Side-chain replacements in a nanobody designed against a Clostridium protein

The target is a DUF1540 domain-containing protein from Clostridium: MVLLQCSVHNCIHNNSNYCNLNQITIGGSNTYQPDGTNCENFINKSSALTNSISINTPYSNVNCKAEQCIYNKKLKCTANSIDISGYTSSTSEETLCATFQYNPN

The starting binder is a nanobody, numbered sequentially along its chain: QVKLEESGGGLVQAGGSLRLSCAASGRTFSIAYLGWFRQTPGKERELVAAIDVEDGRTHYADSVKGRFTISRDNAKSTVYLQMNSLKPEDTAVYYCAAAAEGEYDYYWGPGTQVTVSS

Backbone model:
């Protein structure tokens, strides 16, 4: 599990800067920059579904398709913590993993 | 597909100890994480402790560090919460939770009440 902070407050899964999902997937195959990544599980709150249990946990399992990241091991994130951002995002592509670091090796 | 059953809750005096158990059944081979959450009326379910099934790493809420210990039976899909030095603030319904591979929502047990009297 990874300490997951998320500032995408218009995502239906966001609860006080944390994620209610037990796991997420970070996209961004073949990127070398954080803005080439995204949270594939983003859903805009305007989708109007509100029946999930409200959960307070800082941890989620993080799968990651961004194989160029130093923290990616076998498509899983091994960082102790990550930060997902996406200033007023309306789509998944407007979100990003701000913790992404390109691994030149 | 995963069923969870808690046991071991009850009434205990402050400073005392309890041990909670959670037995998992069904498609237990897909469980990636097991843990404990707790909830008081009018509040969210909050994480207490979790254990990674593959590598055994543990995570604790700051409010329970040093007092609670999560462990798992290697031969069974059973997780334990040893609760020591209990405080009235620990009074809650304790839920066992499981995170399964490929599923985004937690599986939950029905919960067990823990009451710590002063």
């Amino acid at each position: 599990m990874v300490l997951l902070q998320c500032s995408v407050h218009n995502c239906i899964h966001n609860n006080s800067n944390y994620c209610n999902l037990n796991q997420i997937t970070i996209g961004g195959s073949n990127t070398y920059q954080p803005d080439g990544t995204n949270c594939e599980n983003f859903i805009n709150k305007s989708s109007a579904l509100t029946n999930s249990i409200s959960i307070n946990t800082p941890y989620s399992n993080v799968n990651c398709k961004a194989e160029q990241c130093i923290y990616n091991k076998k498509l899983k994130c091994t960082a102790n913590s990550i930060d997902i951002s996406g200033y007023t995002s309306s789509t998944s592509e407007e979100t990003l993993c701000a913790t992404f670091q390109y691994n030149p090796n | 597909q995963v069923k969870l059953e808690e046991s071991g809750g009850g009434l205990v005096q402050a400073g005392g100890s309890l041990r909670l158990s959670c037995a998992a059944s069904g498609r237990t081979f897909s469980i990636a994480y097991l843990g404990w959450f707790r909830q008081t009326p009018g509040k969210e379910r909050e994480l207490v402790a979790a254990i990674d099934v593959e590598d055994g790493r543990t995570h604790y809420a700051d409010s329970v560090k040093g007092r609670f210990t999560i462990s798992r039976d290697n031969a069974k899909s059973t997780v334990y919460l040893q609760m020591n030095s209990l405080k009235p603030e620990d009074t809650a319904v304790y839920y066992c939770a499981a995170a399964a591979e490929g599923e985004y929502d937690y599986y939950w047990g029905p919960g067990t009440q823990v009451t710590v009297s002063s």

Everything said here about structure and binding comes from computed predictions, not from measurements.

Problem. The binder's Tyr106, in CDR3, rests against target Asn22 and Ile55. How does Tyr106Phe affect affinity?

Solution. Predicted affinity falls sharply, and no reliable binding pose emerges. Phenylalanine keeps the ring and lacks only the hydroxyl, which suggests that this polar tip matters, although the original contacts do not show why.

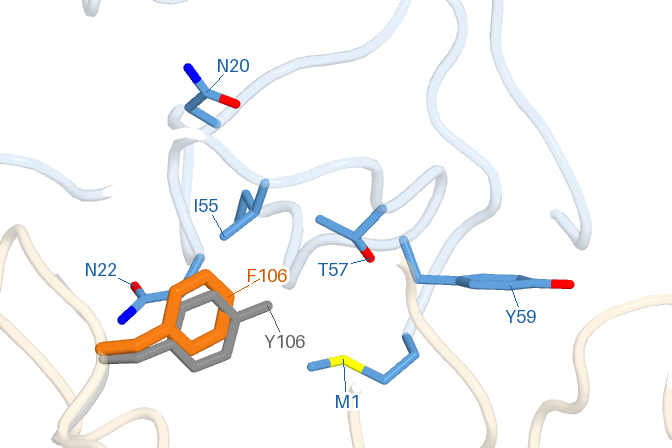
Tyr106Phe near target Asn22, Ile55 and Thr57, with the old side chain gray, the new one orange and target residues blue. Only one of the repeated predictions is pictured each time, with dashes for its possible hydrogen bonds; only those that persist from model to model count as bonds in the text.

Problem. Glu103, in the binder's CDR3, hydrogen-bonds through its backbone to target Asn22 and Gln23. How would you rate Glu103Asp?

Solution. Beneficial, the prediction says, and this mutant becomes the best design so far. Asp103 keeps both bonds. Binder Tyr33 trades its hydrogen bonds to target Met1 and Asn61 for one to the Asn22 backbone, and binder Tyr104 loses a bond to Asn22. The shorter acid may suit the loop's shape, but the contacts do not clearly explain the gain.

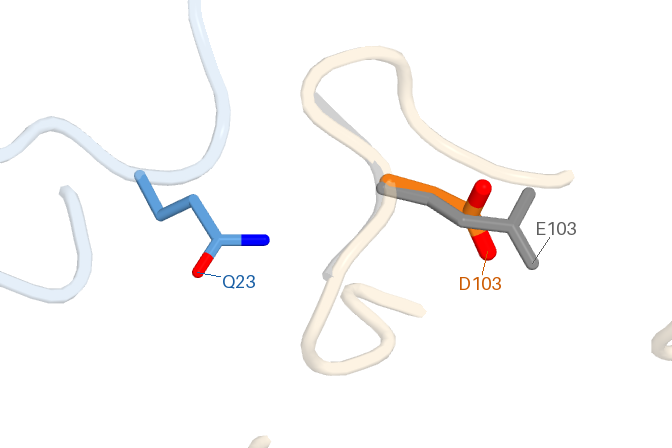
Glu103Asp beside target Gln23.

Problem. Binder Ile51, in CDR2, only grazes target Met1, while Tyr106 lies against target Asn22 and Ile55. Is a mutant with Ile51Phe and Tyr106Arg at least as good as the best design so far?

Solution. No, it is predicted to fall far short, with no dependable pose. Replacing a ring with a flexible, charged chain beside Ile55 is a plausible cause, but the larger residue at 51 could also contribute.

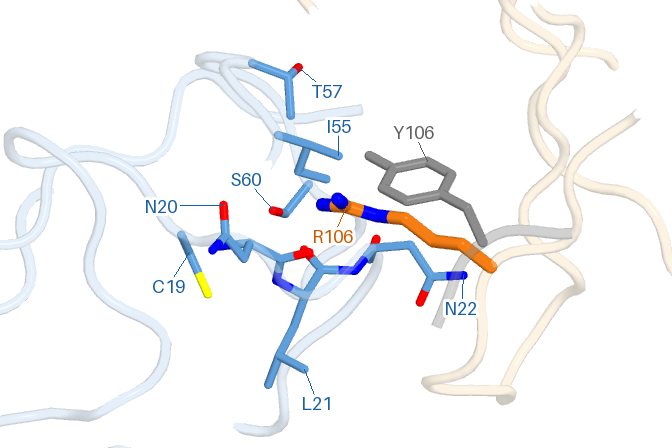
Tyr106Arg, overlaid on the earlier design's pose, near target Asn22 and Ile55.

Problem. Tyr104, in the binder's CDR3, pairs backbone to backbone with target Asn22 and leans on Gln23 and Asn41. Is Tyr104Val, together with Tyr106Phe beside target Asn22 and Ile55, a favourable change?

Solution. No, the modelled effect is strongly unfavourable, and the binder cannot be placed with confidence. Tyr106Phe does that on its own, so this mutant says little about valine at 104.

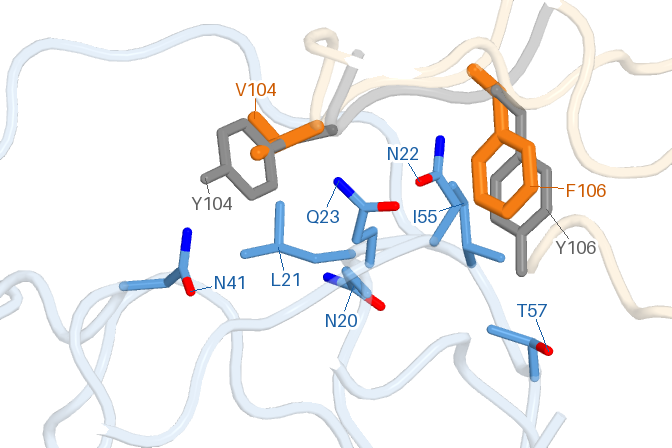
Tyr104Val and Tyr106Phe near target Asn22, Gln23, Asn41 and Ile55.

Problem. Asp52, in the binder's CDR2, hydrogen-bonds to the backbone of target Met1. What is the net effect of Asp52Ser?

Solution. A large net loss in predicted binding, with no trustworthy pose. Serine can also form hydrogen bonds, but it is shorter and uncharged. The start of the target chain may call for the reach or the charge of a carboxylate.

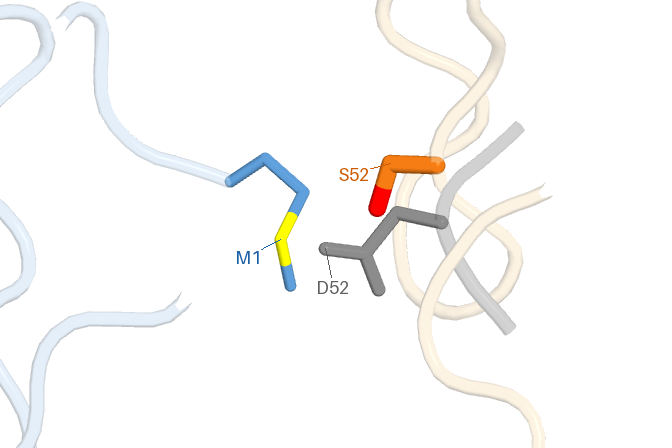
Asp52Ser beside target Met1.

Problem. Binder Asp103 uses its backbone to bond with target Asn22 and Gln23. After Asp103Leu, does the binder hold the target more or less avidly?

Solution. Much less avidly, according to the prediction, which settles on no convincing pose. Leucine has the same backbone groups, so the side chain appears to matter indirectly. Both acids work here, perhaps because a polar group favours the loop shape that presents those bonds.

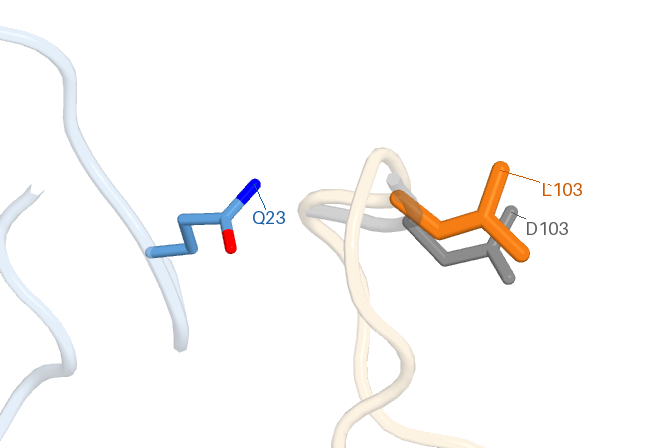
Asp103Leu beside target Gln23.

Problem. Binder Asp52 bonds to the target's Met1 backbone, and binder Tyr104 meets target Asn22, Gln23 and Asn41. How do Asp52Trp and Tyr104Asn together affect affinity?

Solution. Computed affinity drops steeply, and the arrangement of the complex becomes uncertain. One replacement exchanges a small acid for a bulky ring, and the other removes a broad packing surface. Either could be responsible.

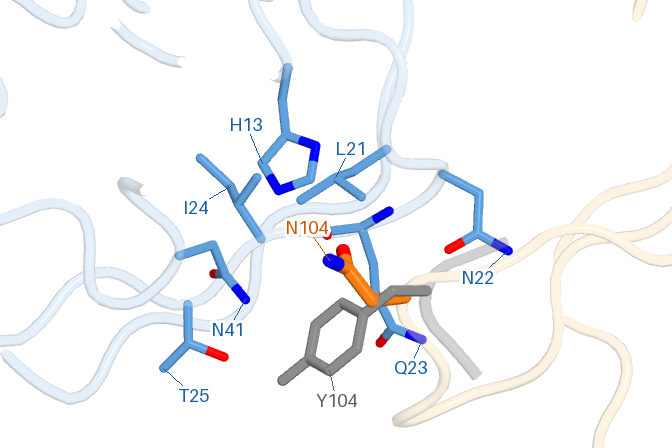
Tyr104Asn, overlaid on the earlier design's pose, near target Asn22, Gln23 and Asn41.

Problem. Ala50, in the binder's CDR2, touches target Met1, and binder Tyr106 touches target Asn22 and Ile55. How would you rate Ala50Phe combined with Tyr106Leu?

Solution. Very harmful, by prediction, with no credible pose. Phenylalanine may crowd Met1, while leucine lacks both the ring and the hydroxyl of tyrosine. Their effects cannot be separated here.

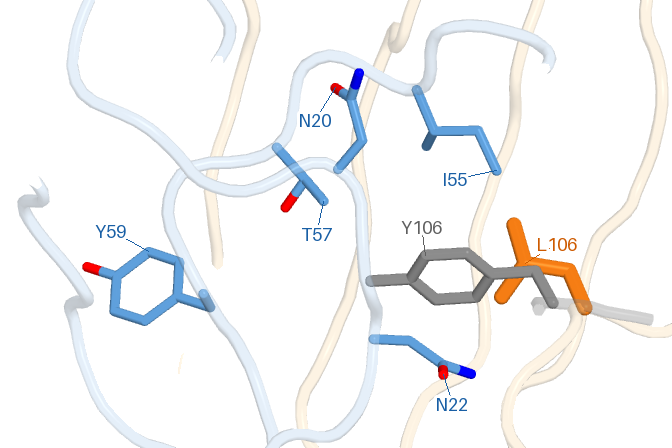
Tyr106Leu near target Asn22, Ile55 and Thr57.

Problem. Ala32, in the binder's CDR1, just brushes target Asn61, and Ala100, in CDR3, bonds through its backbone to target Gln23. Does a mutant with Ala32Leu and Ala100Val at least match the best design so far?

Solution. Yes, it is predicted to surpass it, and both replacements are carried forward. Leu32 now packs against Asn61, and Val100 keeps the bond to Gln23. The binder's Gly102 and Tyr104 gain backbone hydrogen bonds to target Gln23 and Asn22 respectively, though its Glu101 loses a salt bridge to target Lys76. Leucine may fill a gap while valine steadies the loop, but neither can be credited alone.

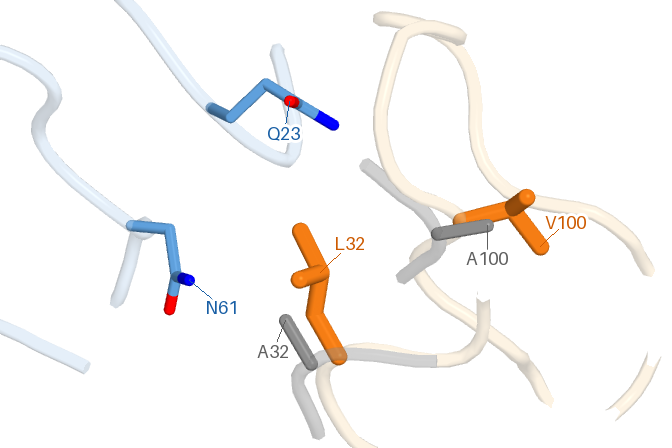
Ala32Leu and Ala100Val with target Gln23 and Asn61.

Problem. Binder Tyr106 still lies against target Asn22 and Ile55. Is Tyr106Asp a favourable change?

Solution. No, it is computed to be highly unfavourable, and no reliable pose is found. Aspartate is short and charged, a poor partner for the nonpolar Ile55. Taken with the phenylalanine result, this suggests that the site needs ring and hydroxyl together.

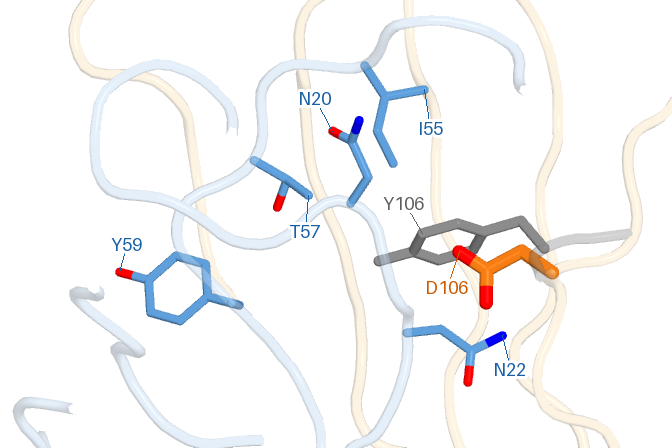
Tyr106Asp, overlaid on the earlier design's pose, near target Asn22, Ile55 and Thr57.

Problem. Asp105, in the binder's CDR3, makes a backbone hydrogen bond to target Asn22. What is the net effect of Asp105Glu?

Solution. Essentially none is predicted, and the best design so far keeps Asp105. Glu105 makes the same bond. Since the contact runs through the backbone and the charge is preserved, the extra methylene probably makes little difference.

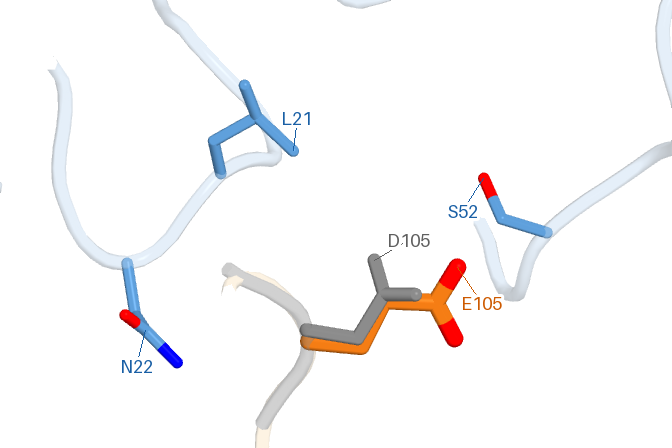
Asp105Glu near target Leu21, Asn22 and Ser52.

Problem. Ala99, in the binder's CDR3, sits against target Asn22. After Ala99Asn, is binding more or less avid?

Solution. Far less avid in the model, which gives no dependable pose. Several CDR3 residues already surround Asn22, so there may be room for a methyl group but not for an amide that needs hydrogen-bond partners of its own.

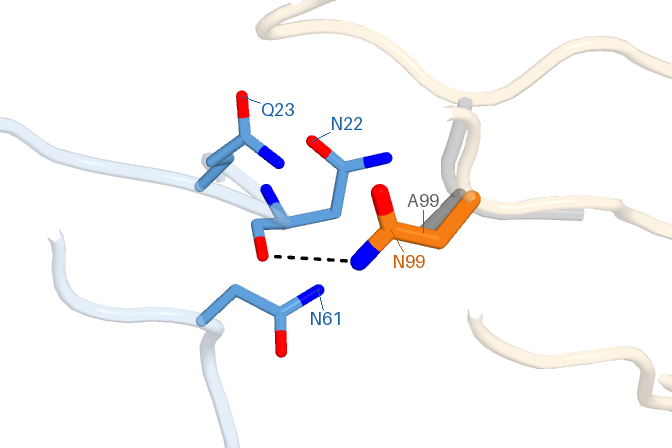
Ala99Asn near target Asn22, Gln23 and Asn61.

Problem. Binder Leu32 packs against target Asn61, and binder Ala50 against target Met1. How do Leu32Ile and Ala50Val together affect affinity?

Solution. Predicted affinity decreases greatly, and the binder has no well-defined placement. Both new side chains branch right next to the backbone, which can be awkward in a tight space. Both mutants that enlarge Ala50 fare badly, but each carries another replacement, so crowding at Met1 remains a guess.

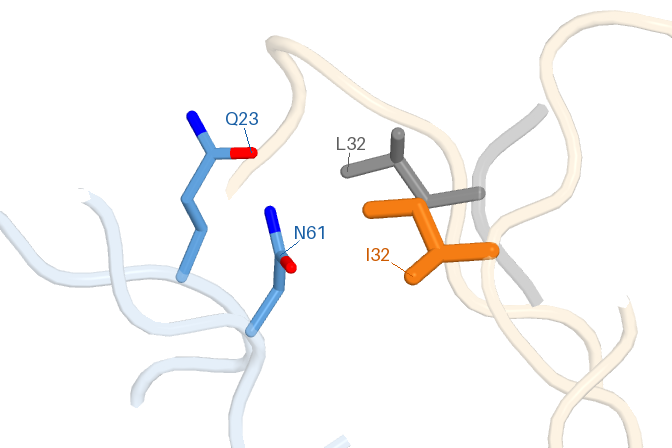
Leu32Ile near target Gln23 and Asn61.

Problem. Tyr33, in the binder's CDR1, contacts target Met1 and Asn61 and hydrogen-bonds to the Asn22 backbone. How would you rate Tyr33His?

Solution. Beneficial in the prediction, and it joins the best design so far. His33 packs against Met1 and Asn22 and hydrogen-bonds to Asn61. Binder Leu32, Phe37 and Asp52 gain packing with target Gln23, Ile55 and Met1 respectively, while the framework's Glu44 and Arg45 give up some contacts along target Ile53 to Asn56. The smaller polar ring may let the neighbouring residues settle closer to the target.

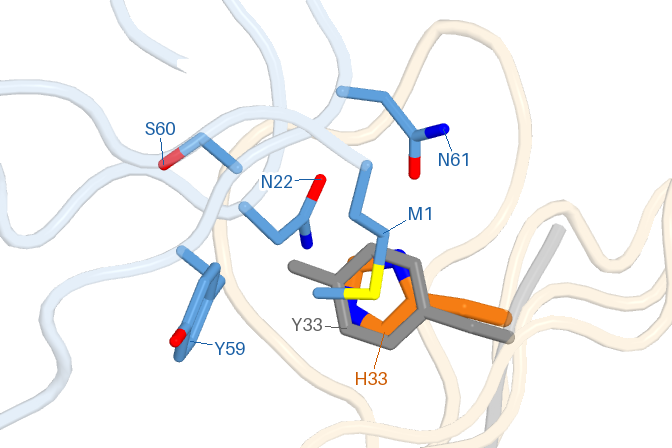
Tyr33His among target Met1, Asn22 and Asn61.

Problem. Binder Asp52 both packs against target Met1 and bonds to its backbone, while Gly102, in CDR3, bonds through its own backbone to target Gln23. Does a mutant with Asp52Leu and Gly102Asp at least equal the best design so far?

Solution. No, its predicted binding falls far below, with no convincing pose. Leucine cannot make the aspartate's hydrogen bond, and replacing glycine may restrict the turn of CDR3. The earlier Asp52Ser result makes position 52 a suspect without clearing position 102.

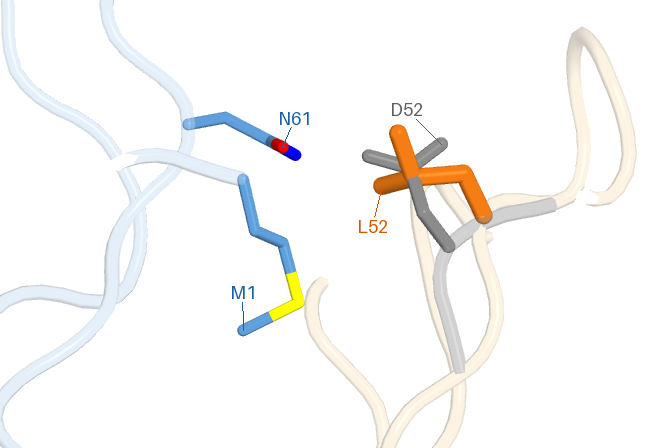
Asp52Leu near target Met1 and Asn61.

Problem. Binder His33 lies against target Met1 and Asn22 and hydrogen-bonds to Asn61. Is His33Leu a favourable change?

Solution. No, it is predicted to be strongly unfavourable. Leu33 retains only the contact with Met1. Binder Leu32 comes away from target Gln23 and Asn61, and binder Ala50 from Met1, although Glu44 and Arg45 recover their earlier framework contacts. Tyrosine and histidine each offer a flat ring that can hydrogen-bond, which probably suits these target asparagines better than a purely nonpolar chain.

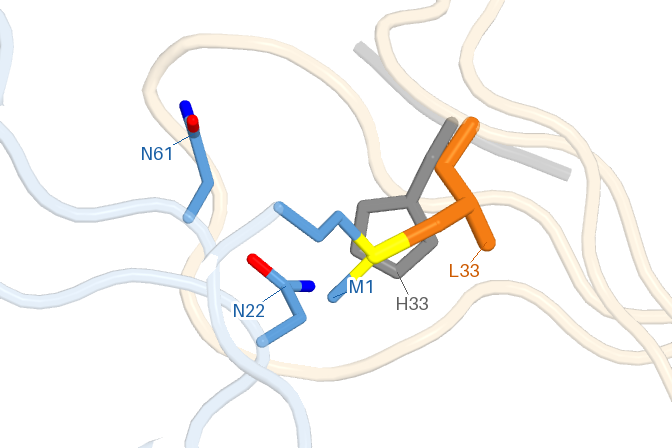
His33Leu among target Met1, Asn22 and Asn61.

Problem. Binder Tyr104 now packs against target Leu21 and Gln23, and its backbone hydrogen-bonds to Asn22. What is the net effect of Tyr104Arg?

Solution. A large net loss in computed binding, and the binder shifts on the target. Arg104 only skims target His13, Asn20, Leu21 and Asn22. Binder Leu32 reaches Asn22 and binder Arg57 bonds to the backbone of target Cys77 and Thr78, but the His33 to Asn22, Phe37 to Ile55 and Glu44 to Asn15 contacts disappear. The tyrosine ring probably anchors CDR3 in a way that a flexible, charged chain cannot.

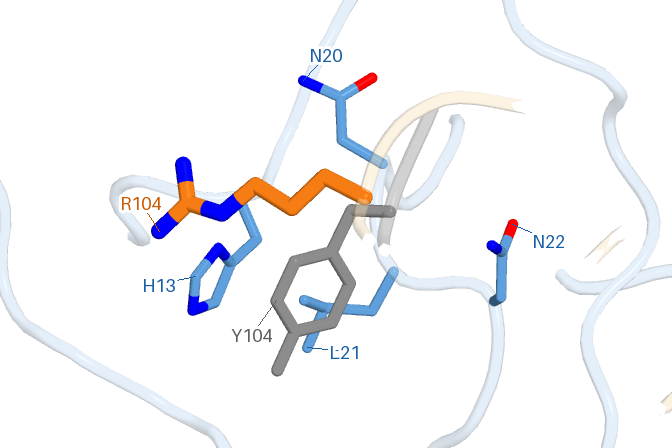
Tyr104Arg near target His13, Asn20, Leu21 and Asn22, with the earlier binder overlaid on the mutant's pose.

The best design overall carries Ala32Leu, Tyr33His, Ala100Val and Glu103Asp. It is predicted to bind far better than the starting nanobody, and its interface is modelled with confidence.

Its sequence is: QVKLEESGGGLVQAGGSLRLSCAASGRTFSILHLGWFRQTPGKERELVAAIDVEDGRTHYADSVKGRFTISRDNAKSTVYLQMNSLKPEDTAVYYCAAAVEGDYDYYWGPGTQVTVSS

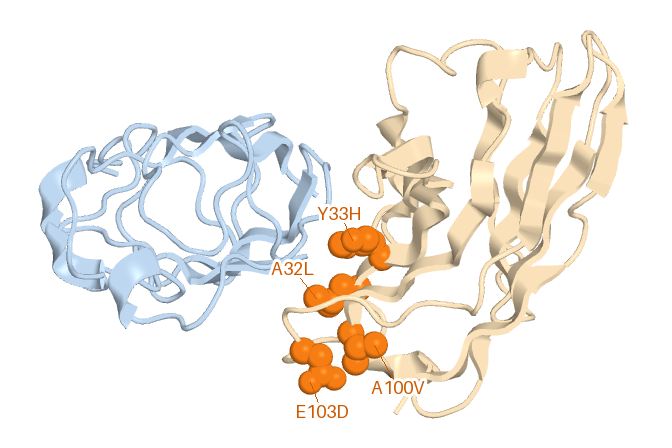
The final complex, with the target pale blue, the binder pale orange and the side chains that differ from the start as orange spheres.

The predictions favour a binder whose CDR3 offers backbone hydrogen bonds to target Asn22 and Gln23, here from positions 100 and 102 to 105. Around these bonds they favour tyrosines at 104 and 106, a small residue at 99, and an acid at 103, with aspartate ahead of glutamate. Either acid serves at 105.

Near target Met1 and Asn61, they favour a polar ring at binder position 33, preferably histidine, and aspartate at 52. Leu32 and Val100 are supported as a pair, and keeping Ala50 small is a cautious choice. The binder's Phe37, Glu44, Arg45, Leu47, His59 and Trp108 cover the target stretch from Ser54 to Tyr59, and its Glu54 forms a salt bridge with target Lys76, but none of these positions is tested by replacement.

The predictions argue against replacing either CDR3 tyrosine, even with phenylalanine at 106, against leucine at 33 or 103, and against serine at 52 or asparagine at 99. A residue that touches the target only through its backbone may still depend on its side chain.